# Mutational analysis of a minibinder against a Priestia flagellar brake protein

The target is a flagellar brake protein from Priestia, possibly a single domain of it.

Target sequence: MIKAGMRLTLESGHRESTLQQTYRCKVVEFTEDVIYISYPLNEETQRSAFLLKGTKLLATFIGYNQNVYTFPTEVTGREIKGMPVVKLFYPGDKKLKSIQRRNFSVCRLQ

Starting binder sequence: QESVRKIRIRSERRFNNYLQRRFEKFLARGGMSSEGIDAFERRMRKTKKLFEKRTDKMVDFYKKNQ

Predicted complex (target, then binder):
């Protein structure tokens, strides 16, 4: 499912809000209910972002079957594990929503 | 109702800009120790609450003066 080395796209803000921002990060480590990520990089500004604990996000990744998956998550903390990392809550496989990768369908995620 | 929503969006944008500026200064000072990061977050969470409290007052004032 989710493994170290995978890339995540994180979206913050309400879909009807001009505050929506998109970030990229890398999975550093994954446990059953916690995803450890690198500090997120804002895709528009290319600057490192500080996401406060409690920030709600929509995470997107490409699975091994080449399907695109999204899930809701939240920043639960941060720590130093050889490098600065951010902790995200993993809500379980039941909360994954699949979006097929096809040439005729491209969606922006919230 | 849309005016209230606009007030809240503007306030949230102002806080987000402030947070980014403070974070960049924090990084420039070499503050990425575990204790430094935790202290920074505590300060920013406190500041966010102050922004929200101010915003609530502005919304109340707007509603009473329509």
């Amino acid at each position: 499912m989710i493994k170290a080395g995978m890339r995540l796209t994180l979206e913050s803000g309400h879909r009807e809000s001009t505050l929506q921002q998109t970030y990229r990060c890398k999975v550093v480590e994954f446990t059953e209910d916690v995803i450890y990520i690198s500090y997120p990089l804002n895709e528009e500004t290319q600057r490192s972002a500080f996401l406060l604990k409690g920030t709600k996000l929509l995470a997107t990744f490409i699975g091994y079957n080449q399907n695109v998956y999204t899930f809701p998550t939240e920043v639960t903390g941060r720590e130093i594990k050889g490098m600065p990392v951010v902790k995200l809550f993993y809500p379980g496989d039941k909360k994954l929503k699949s979006i097929q990768r096809r040439n005729f369908s491209v969606c922006r995620l919230q | 109702q849309e005016s209230v929503r606009k007030i809240r969006i503007r306030s949230e944008r102002r806080f987000n800009n402030y947070l980014q500026r403070r974070f960049e200064k924090f990084l420039a000072r070499g503050g990425m120790s575990s204790e430094g990061i935790d202290a920074f977050e505590r300060r920013m969470r406190k500041t966010k609450k102050l922004f929200e409290k101010r915003t609530d007052k502005m919304v109340d004032f707007y509603k009473k003066n329509q």

Nothing here was tested at the bench: all structures and all effects on binding are computed predictions.

## F40I

F40I, in helix 2 of the binder, is predicted to be strongly deleterious. Ile40 still lies against target Phe50, as Phe40 does, but the contacts of binder Ile9 with target Leu19 and binder Glu24 with target Arg47 loosen, while others form. A short, branched side chain probably cannot replace the broad aromatic surface. The starting sequence remains the working design.

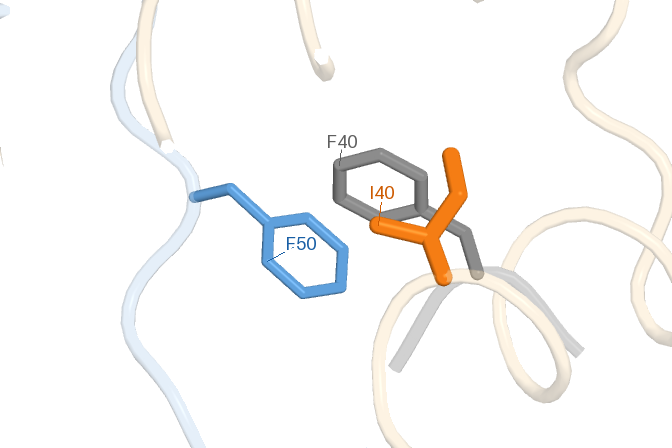
F40I beside target Phe50, with the old side chain in gray, the new one in orange and the target in blue. Throughout, dashed lines are the polar contacts of just the one model drawn; the text goes by what most predictions agree on, which may be fewer bonds.

## E24Q, I37T and E41Y

Together, E24Q, I37T and E41Y are expected to reduce affinity sharply, and the mutant cannot be placed reliably on the target. In the working design, Glu24 and Glu41 form salt bridges with target Arg47 and Arg78, and Ile37 rests on target Phe50 and Arg78. Removing both charges and shrinking the isoleucine could each contribute.

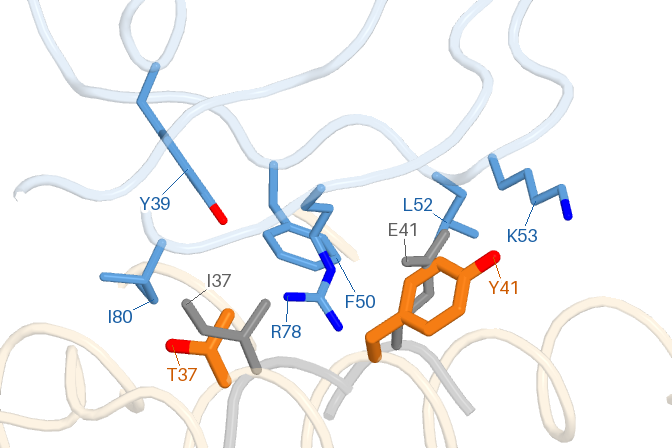
E41Y and I37T with target Tyr39, Phe50, Leu52, Lys53, Arg78 and Ile80.

## F23L

The helix 1 mutation F23L is predicted to be highly deleterious. Phe23 nestles among target Tyr39, Ser48, Ala49 and Phe50, whereas Leu23 reaches only Phe50. Binder Gln20 also loses its hydrogen bond to the backbone of target Ser48, and binder Met32 leaves target Tyr39. The ring appears to fill this site and hold its neighbours in position.

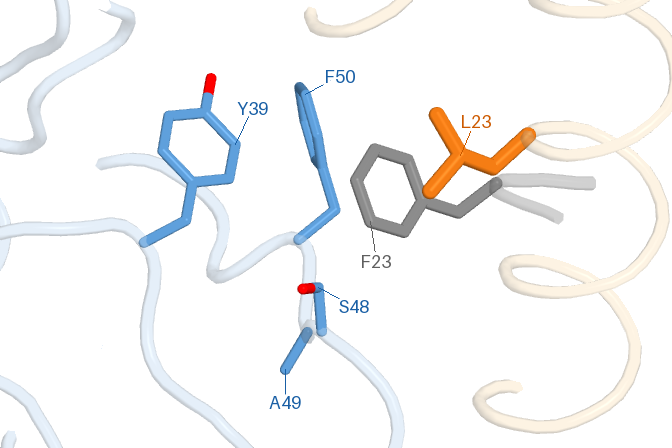
F23L with target Tyr39, Ser48, Ala49 and Phe50.

## F40M

F40M is expected to reduce affinity, though less severely than F40I. Met40 keeps the contact with target Phe50, and the surrounding changes resemble some of those seen with isoleucine, including the separation of binder Ile9 from target Leu19. A flexible chain may mimic the ring better than a branched one without matching it, so Phe40 stays.

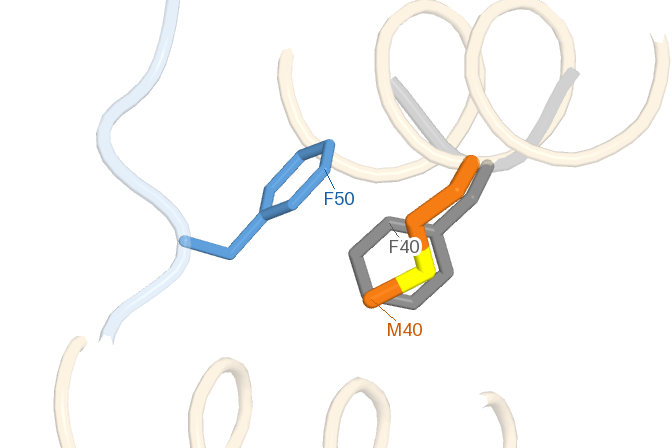
F40M next to target Phe50.

## R54A

The predicted effect of R54A is neutral. Neither arginine nor alanine at this helix 2 position makes a lasting contact with the target, which probably explains the tolerance. The mutation is not adopted.

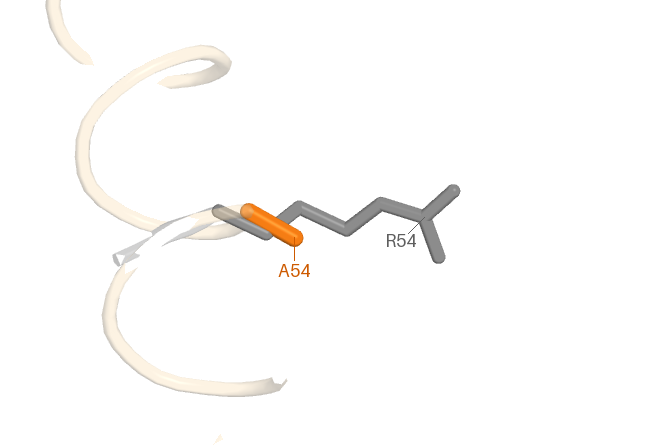
R54A, with no target residue near enough to be drawn.

## F23M

A large drop in affinity is expected for F23M, and no trustworthy binding mode emerges. Methionine is hydrophobic but lacks the flat face that Phe23 presents to target Tyr39 and Phe50. Together with F23L, this suggests that the site selects for shape as well as hydrophobicity.

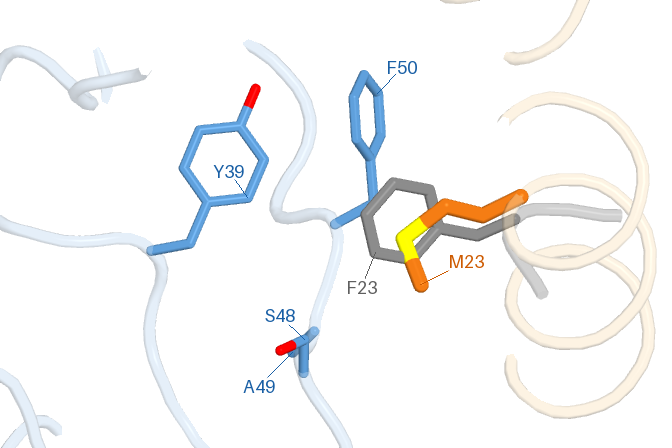
F23M with target Tyr39, Ser48, Ala49 and Phe50.

## I9A, E41D and R45E

The mutant carrying I9A, E41D and R45E is predicted to be strongly deleterious. Ala9 still touches target Leu19. Asp41 retains the salt bridge to target Arg78 and the contact with Phe50, but not the contact with Leu52 or the hydrogen bond to the Lys53 backbone. Glu45 only grazes the target, losing the bond that Arg45 makes to that same backbone. Release of this target loop may matter, but the mutant does not show which mutation is responsible.

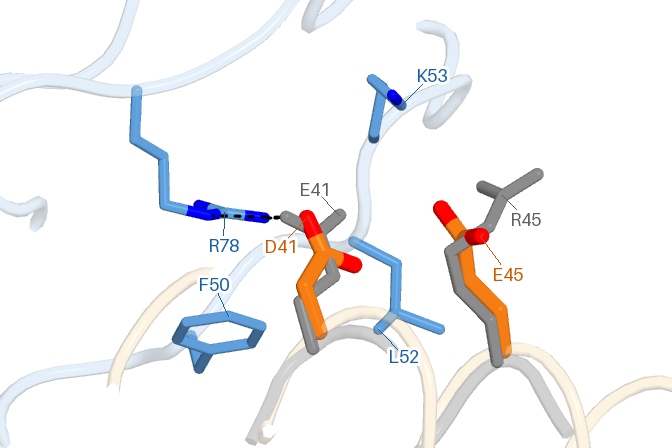
E41D and R45E with target Phe50, Leu52, Lys53 and Arg78.

## M44R

M44R is expected to reduce affinity greatly and leaves the binder's position on the target uncertain. Met44, in helix 2, only brushes target Leu52, so the loss of that contact seems too small an explanation. Arginine may bring a poorly solvated charge to the hydrophobic patch around target Phe50 and Leu52, or disturb the binder's own packing.

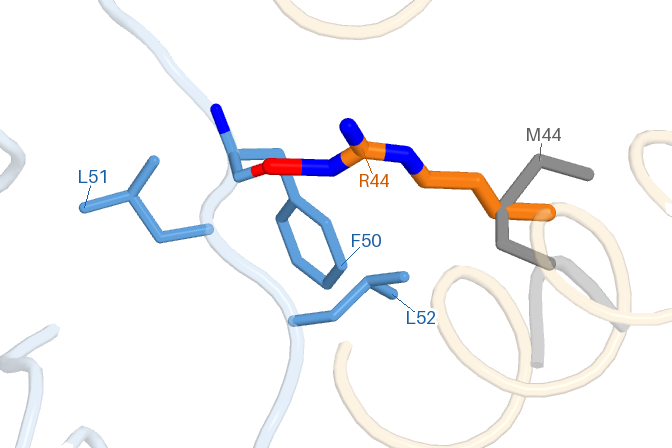
M44R near target Phe50, Leu51 and Leu52.

## F23L, E24D and K48V

Combining F23L, E24D and K48V is predicted to be severely deleterious, with no dependable model of the complex. F23L alone already carries a large penalty and could account for this. Any further effect of shortening the acid that pairs with target Arg47, or of replacing binder Lys48 at the fringe of target Leu52, cannot be separated from it.

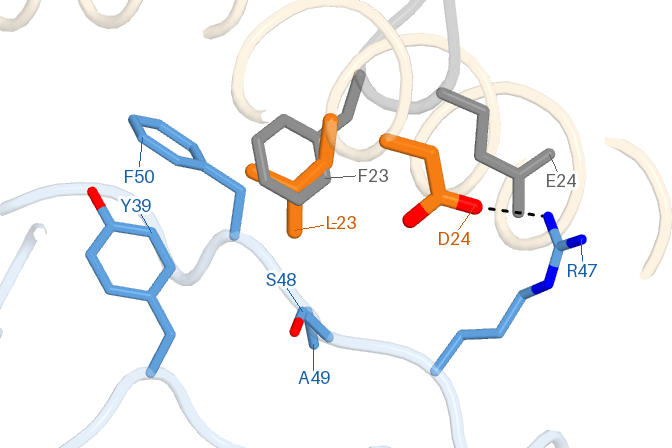
F23L and E24D with target Tyr39, Arg47, Ser48, Ala49 and Phe50.

## R5Y, E12V and E41Y

Affinity is expected to fall steeply with R5Y, E12V and E41Y, and the mutant finds no convincing orientation. In the working design, Arg5 skims target Glu16, Glu12 lies on target Leu19, and Glu41 engages both Arg78 and the Lys53 backbone of the target. Both mutants containing Tyr41 fare poorly, which hints that a bulky neutral ring is ill suited there, although neither isolates it.

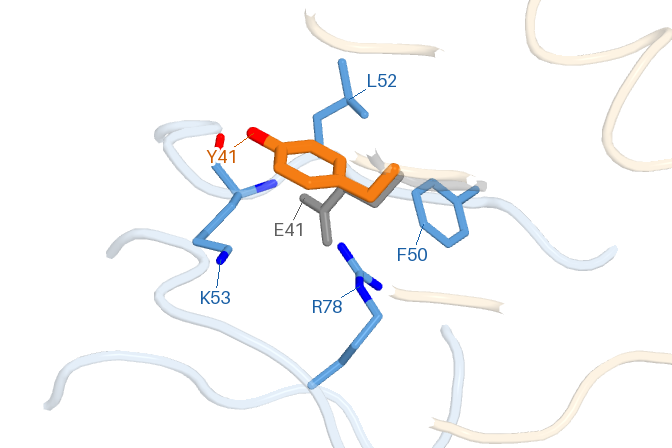
E41Y, laid onto the earlier design's pose, with target Phe50, Leu52, Lys53 and Arg78.

## E12N, M32I and I37L

E12N, M32I and I37L are jointly predicted to be deleterious. Asn12 gives up the contact with target Leu19. In the binder's connecting loop, Met32 spans target Tyr39 and Pro84, whereas the shorter Ile32 scarcely reaches Pro84. Leu37 keeps target Arg78 but loses Phe50. Packing thins at every mutated site, so the penalty may be shared.

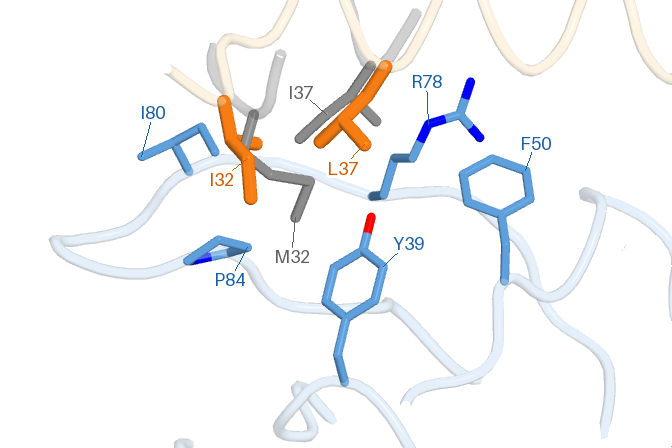
I37L and M32I with target Tyr39, Phe50, Arg78, Ile80 and Pro84.

## R5K, E12H and Q20E

The combination of R5K, E12H and Q20E is expected to reduce affinity. Neither Lys5 nor His12 holds a steady contact with the target. Gln20 hydrogen-bonds to the backbone of target Ser48, but Glu20 bonds instead to target Asn42 and Thr45, perhaps because a carboxylate cannot donate a hydrogen bond as an amide can. The new bonds apparently do not offset the losses.

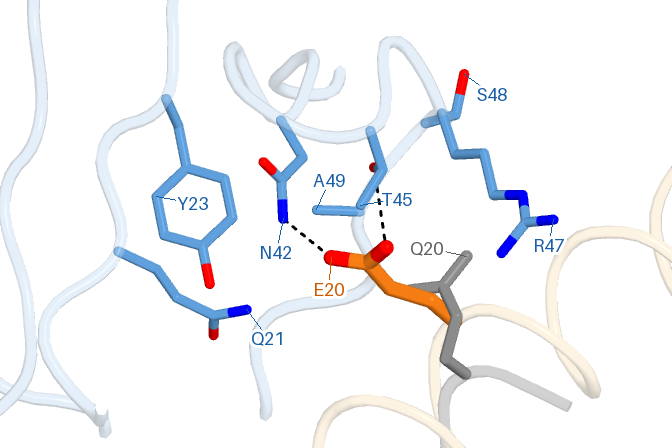
Q20E with target Gln21, Asn42, Thr45, Arg47 and Ser48.

## R5A, F23H and E24R

A strongly deleterious effect is predicted for R5A, F23H and E24R together. Ala5 sheds a marginal contact with target Glu16. His23 stays against target Tyr39 and Phe50 but no longer covers Ser48 and Ala49, and binder Gln20 shifts its hydrogen bond from the target's Ser48 backbone to that of Phe50. Arg24 replaces the salt bridge to target Arg47 with a close pair of positive charges. The smaller polar ring and the repulsion are both plausible causes.

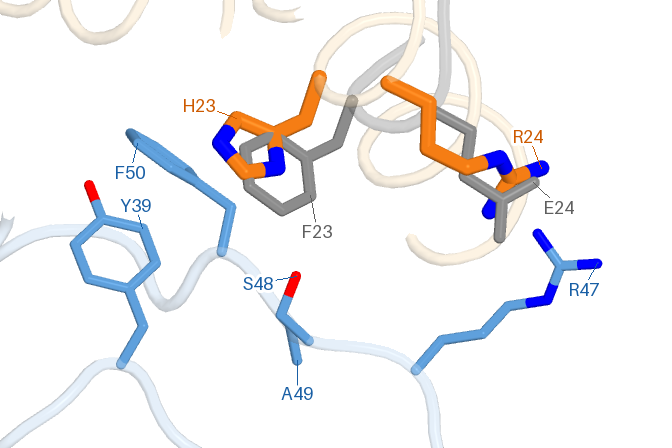
F23H and E24R with target Tyr39, Arg47, Ser48, Ala49 and Phe50.

## I9E, R13Q and Q20G

I9E, R13Q and Q20G, all in helix 1, are expected to reduce affinity substantially. Ile9 and Arg13 both rest on target Leu19, and Arg13 also hydrogen-bonds to target Thr18. Their replacements move to target His14 and Gln21, respectively. Gly20 has no side chain to bond to the target's Ser48 backbone and may also destabilize the helix. The working design is still the starting sequence.

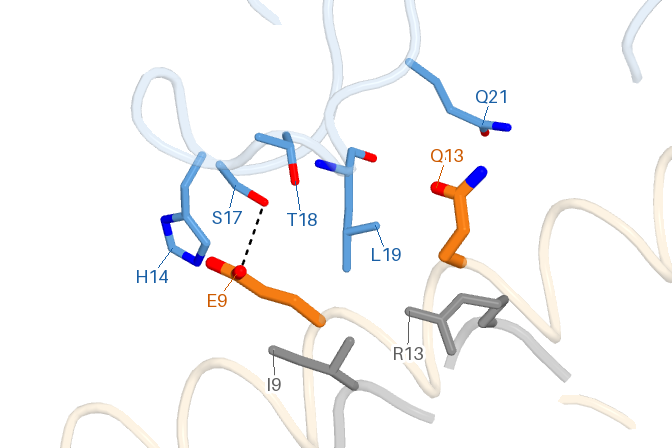
I9E and R13Q with target His14, Ser17, Thr18, Leu19 and Gln21.

## E41D

On its own, E41D is predicted to be beneficial. Asp41 no longer touches target Leu52 but preserves the Phe50 contact, the hydrogen bond to the Lys53 backbone and the Arg78 salt bridge. Binder Arg45 trades its bond to target Lys53 for packing on Leu52, and binder Glu12 gains a hydrogen bond to the backbone of target Leu19, while binder Ile9 leaves that residue.

The shorter acid may secure the same polar interactions with less loss of flexibility. The earlier penalty with I9A and R45E therefore probably stems from those mutations or from the combination. E41D is carried into the working design.

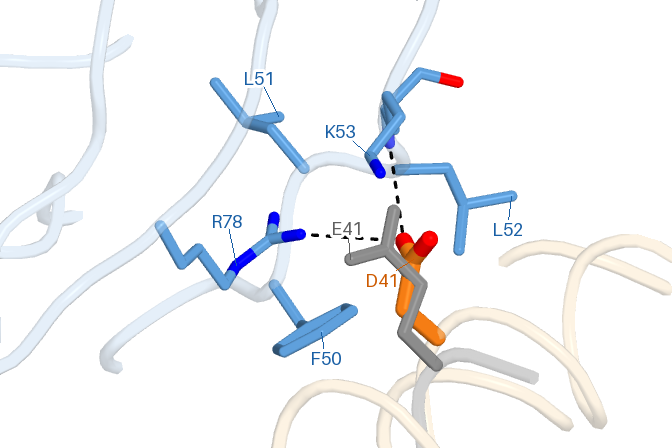
E41D with target Phe50, Leu51, Leu52, Lys53 and Arg78.

## E12D, S34L and I37Q

Adding E12D, S34L and I37Q is expected to enhance affinity further. Asp12 keeps the Thr18 contact and Leu19 backbone hydrogen bond that Glu12 makes with the target, and also packs against Leu19. Ser34 hardly reaches target Ile80, whereas Leu34 lies against target Arg78, whose aliphatic stem can support a nonpolar partner. Gln37 retains Arg78 and exchanges target Phe50 for Tyr39, where its amide forms a hydrogen bond. No mutation can be credited individually, and all three join the working design.

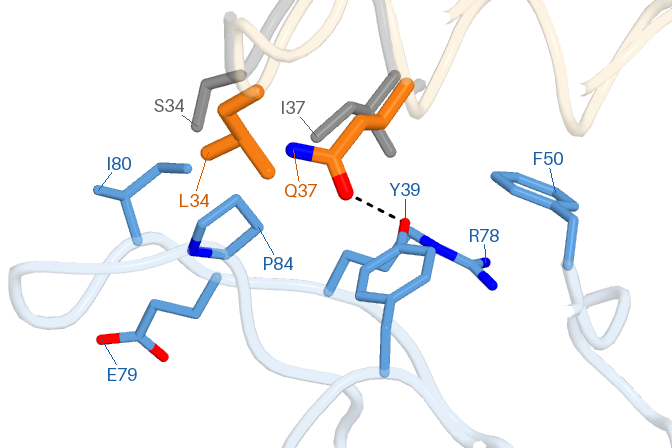
I37Q and S34L with target Tyr39, Phe50, Arg78, Ile80 and Pro84.

## I9S, R13V and Q37V

Relative to this new working design, I9S, R13V and Q37V are predicted to be deleterious. Ile9 now rests on target Ser17 and Arg13 on target Leu19, but their smaller replacements make only glancing contacts. Binder Asp12 switches its hydrogen bond from the target's Leu19 backbone to Thr18. Val37 recovers the contact with target Phe50 but cannot hydrogen-bond to Tyr39. Either helix could be the source of the penalty, and the mutations are discarded.

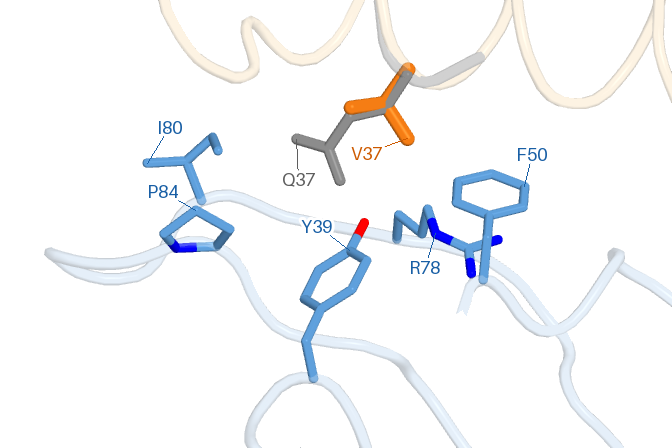
Q37V with target Tyr39, Phe50, Arg78, Ile80 and Pro84.

## R5K, F15M and F23Y

R5K, F15M and F23Y together are expected to reduce affinity markedly, and the complex is no longer modelled with confidence. Arg5 is peripheral, but Phe15 covers target Leu52 and Phe23 occupies the site between target Tyr39 and Phe50. A tyrosine hydroxyl may be hard to accommodate there, although loss of the Phe15 ring could also contribute.

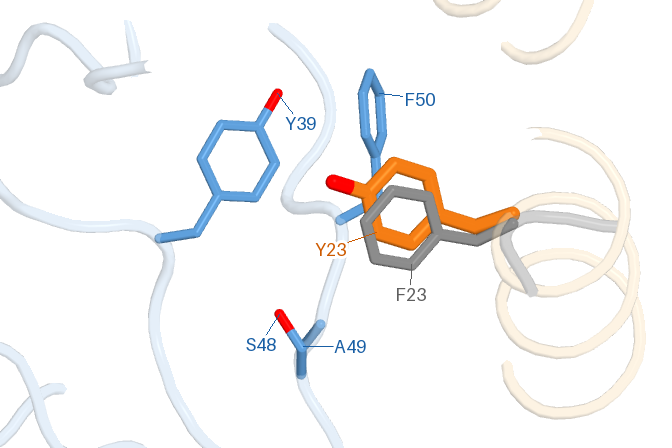
F23Y, laid onto the earlier design's pose, with target Tyr39, Ser48, Ala49 and Phe50.

## D12Q, F40L and D41E

The mutant with D12Q, F40L and D41E is predicted to be deleterious. Gln12 adds a hydrogen bond to the backbone of target Ser17, Leu40 still meets target Phe50, and Glu41 keeps the polar interactions of Asp41 while packing more widely. However, binder Leu19 and Arg45 both leave target Leu52, and binder Gln37 packs less closely on target Tyr39. The contacts alone do not clearly explain the result, but it agrees with the single mutants that favor Phe40 and Asp41. The working design is unchanged.

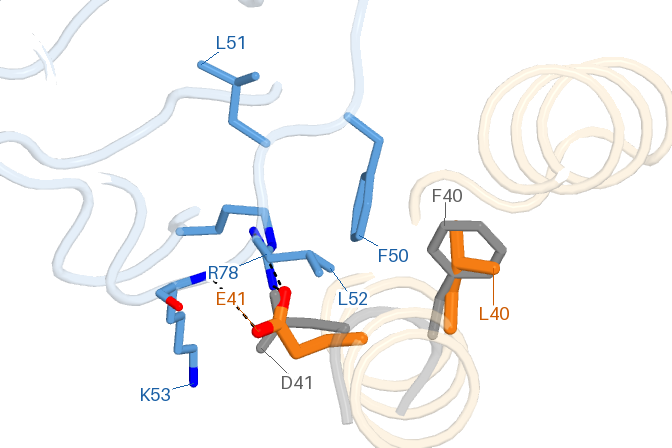
D41E and F40L with target Phe50, Leu51, Leu52, Lys53 and Arg78.

## The resulting design

The best design carries E12D, S34L, I37Q and E41D. It is expected to have much higher affinity than the starting binder, and its interface is modelled with confidence.

Final binder sequence: QESVRKIRIRSDRRFNNYLQRRFEKFLARGGMSLEGQDAFDRRMRKTKKLFEKRTDKMVDFYKKNQ

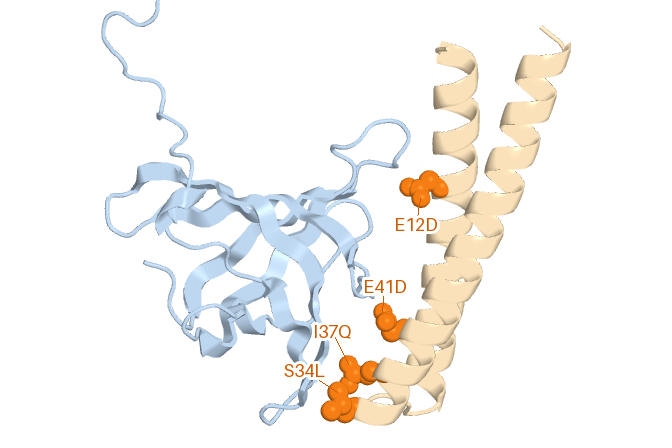
The whole final complex, with the target in pale blue, the binder in pale orange and side chains that differ from the start as orange spheres.

## What the target favors in a binder

The predictions favor an aromatic core built around target Phe50. Binder Phe23 fills the site formed by target Tyr39, Ser48, Ala49 and Phe50, and binder Phe40 also presses on Phe50. Single mutants show that other hydrophobic side chains are poorer substitutes at both positions, even when they keep a contact. Binder Phe15 and Leu19 extend the nonpolar surface over target Leu52, and binder Met32 covers target Tyr39 and Pro84.

Around this core, the models favor acids facing the target's arginines. The clearest case is binder Asp41, preferred over glutamate, which pairs with target Arg78 and bonds to the Lys53 backbone. Binder Glu24 pairs with target Arg47, and the amide of binder Gln20 bonds to the target's Ser48 backbone, though these positions are mutated only in combination. Also supported as a group are a short acid at binder position 12 beside target Thr18 and Leu19, leucine at 34 against target Arg78, and glutamine at 37 bonding to target Tyr39.

The predictions argue against replacing Phe23 or Phe40 and against arginine at position 44. More tentatively, they disfavor tyrosine at 41, a positive charge at 24, and short side chains at 9 and 13, where the binder meets the target loop around Leu19. Binder position 54, away from the interface, tolerates alanine with no predicted gain.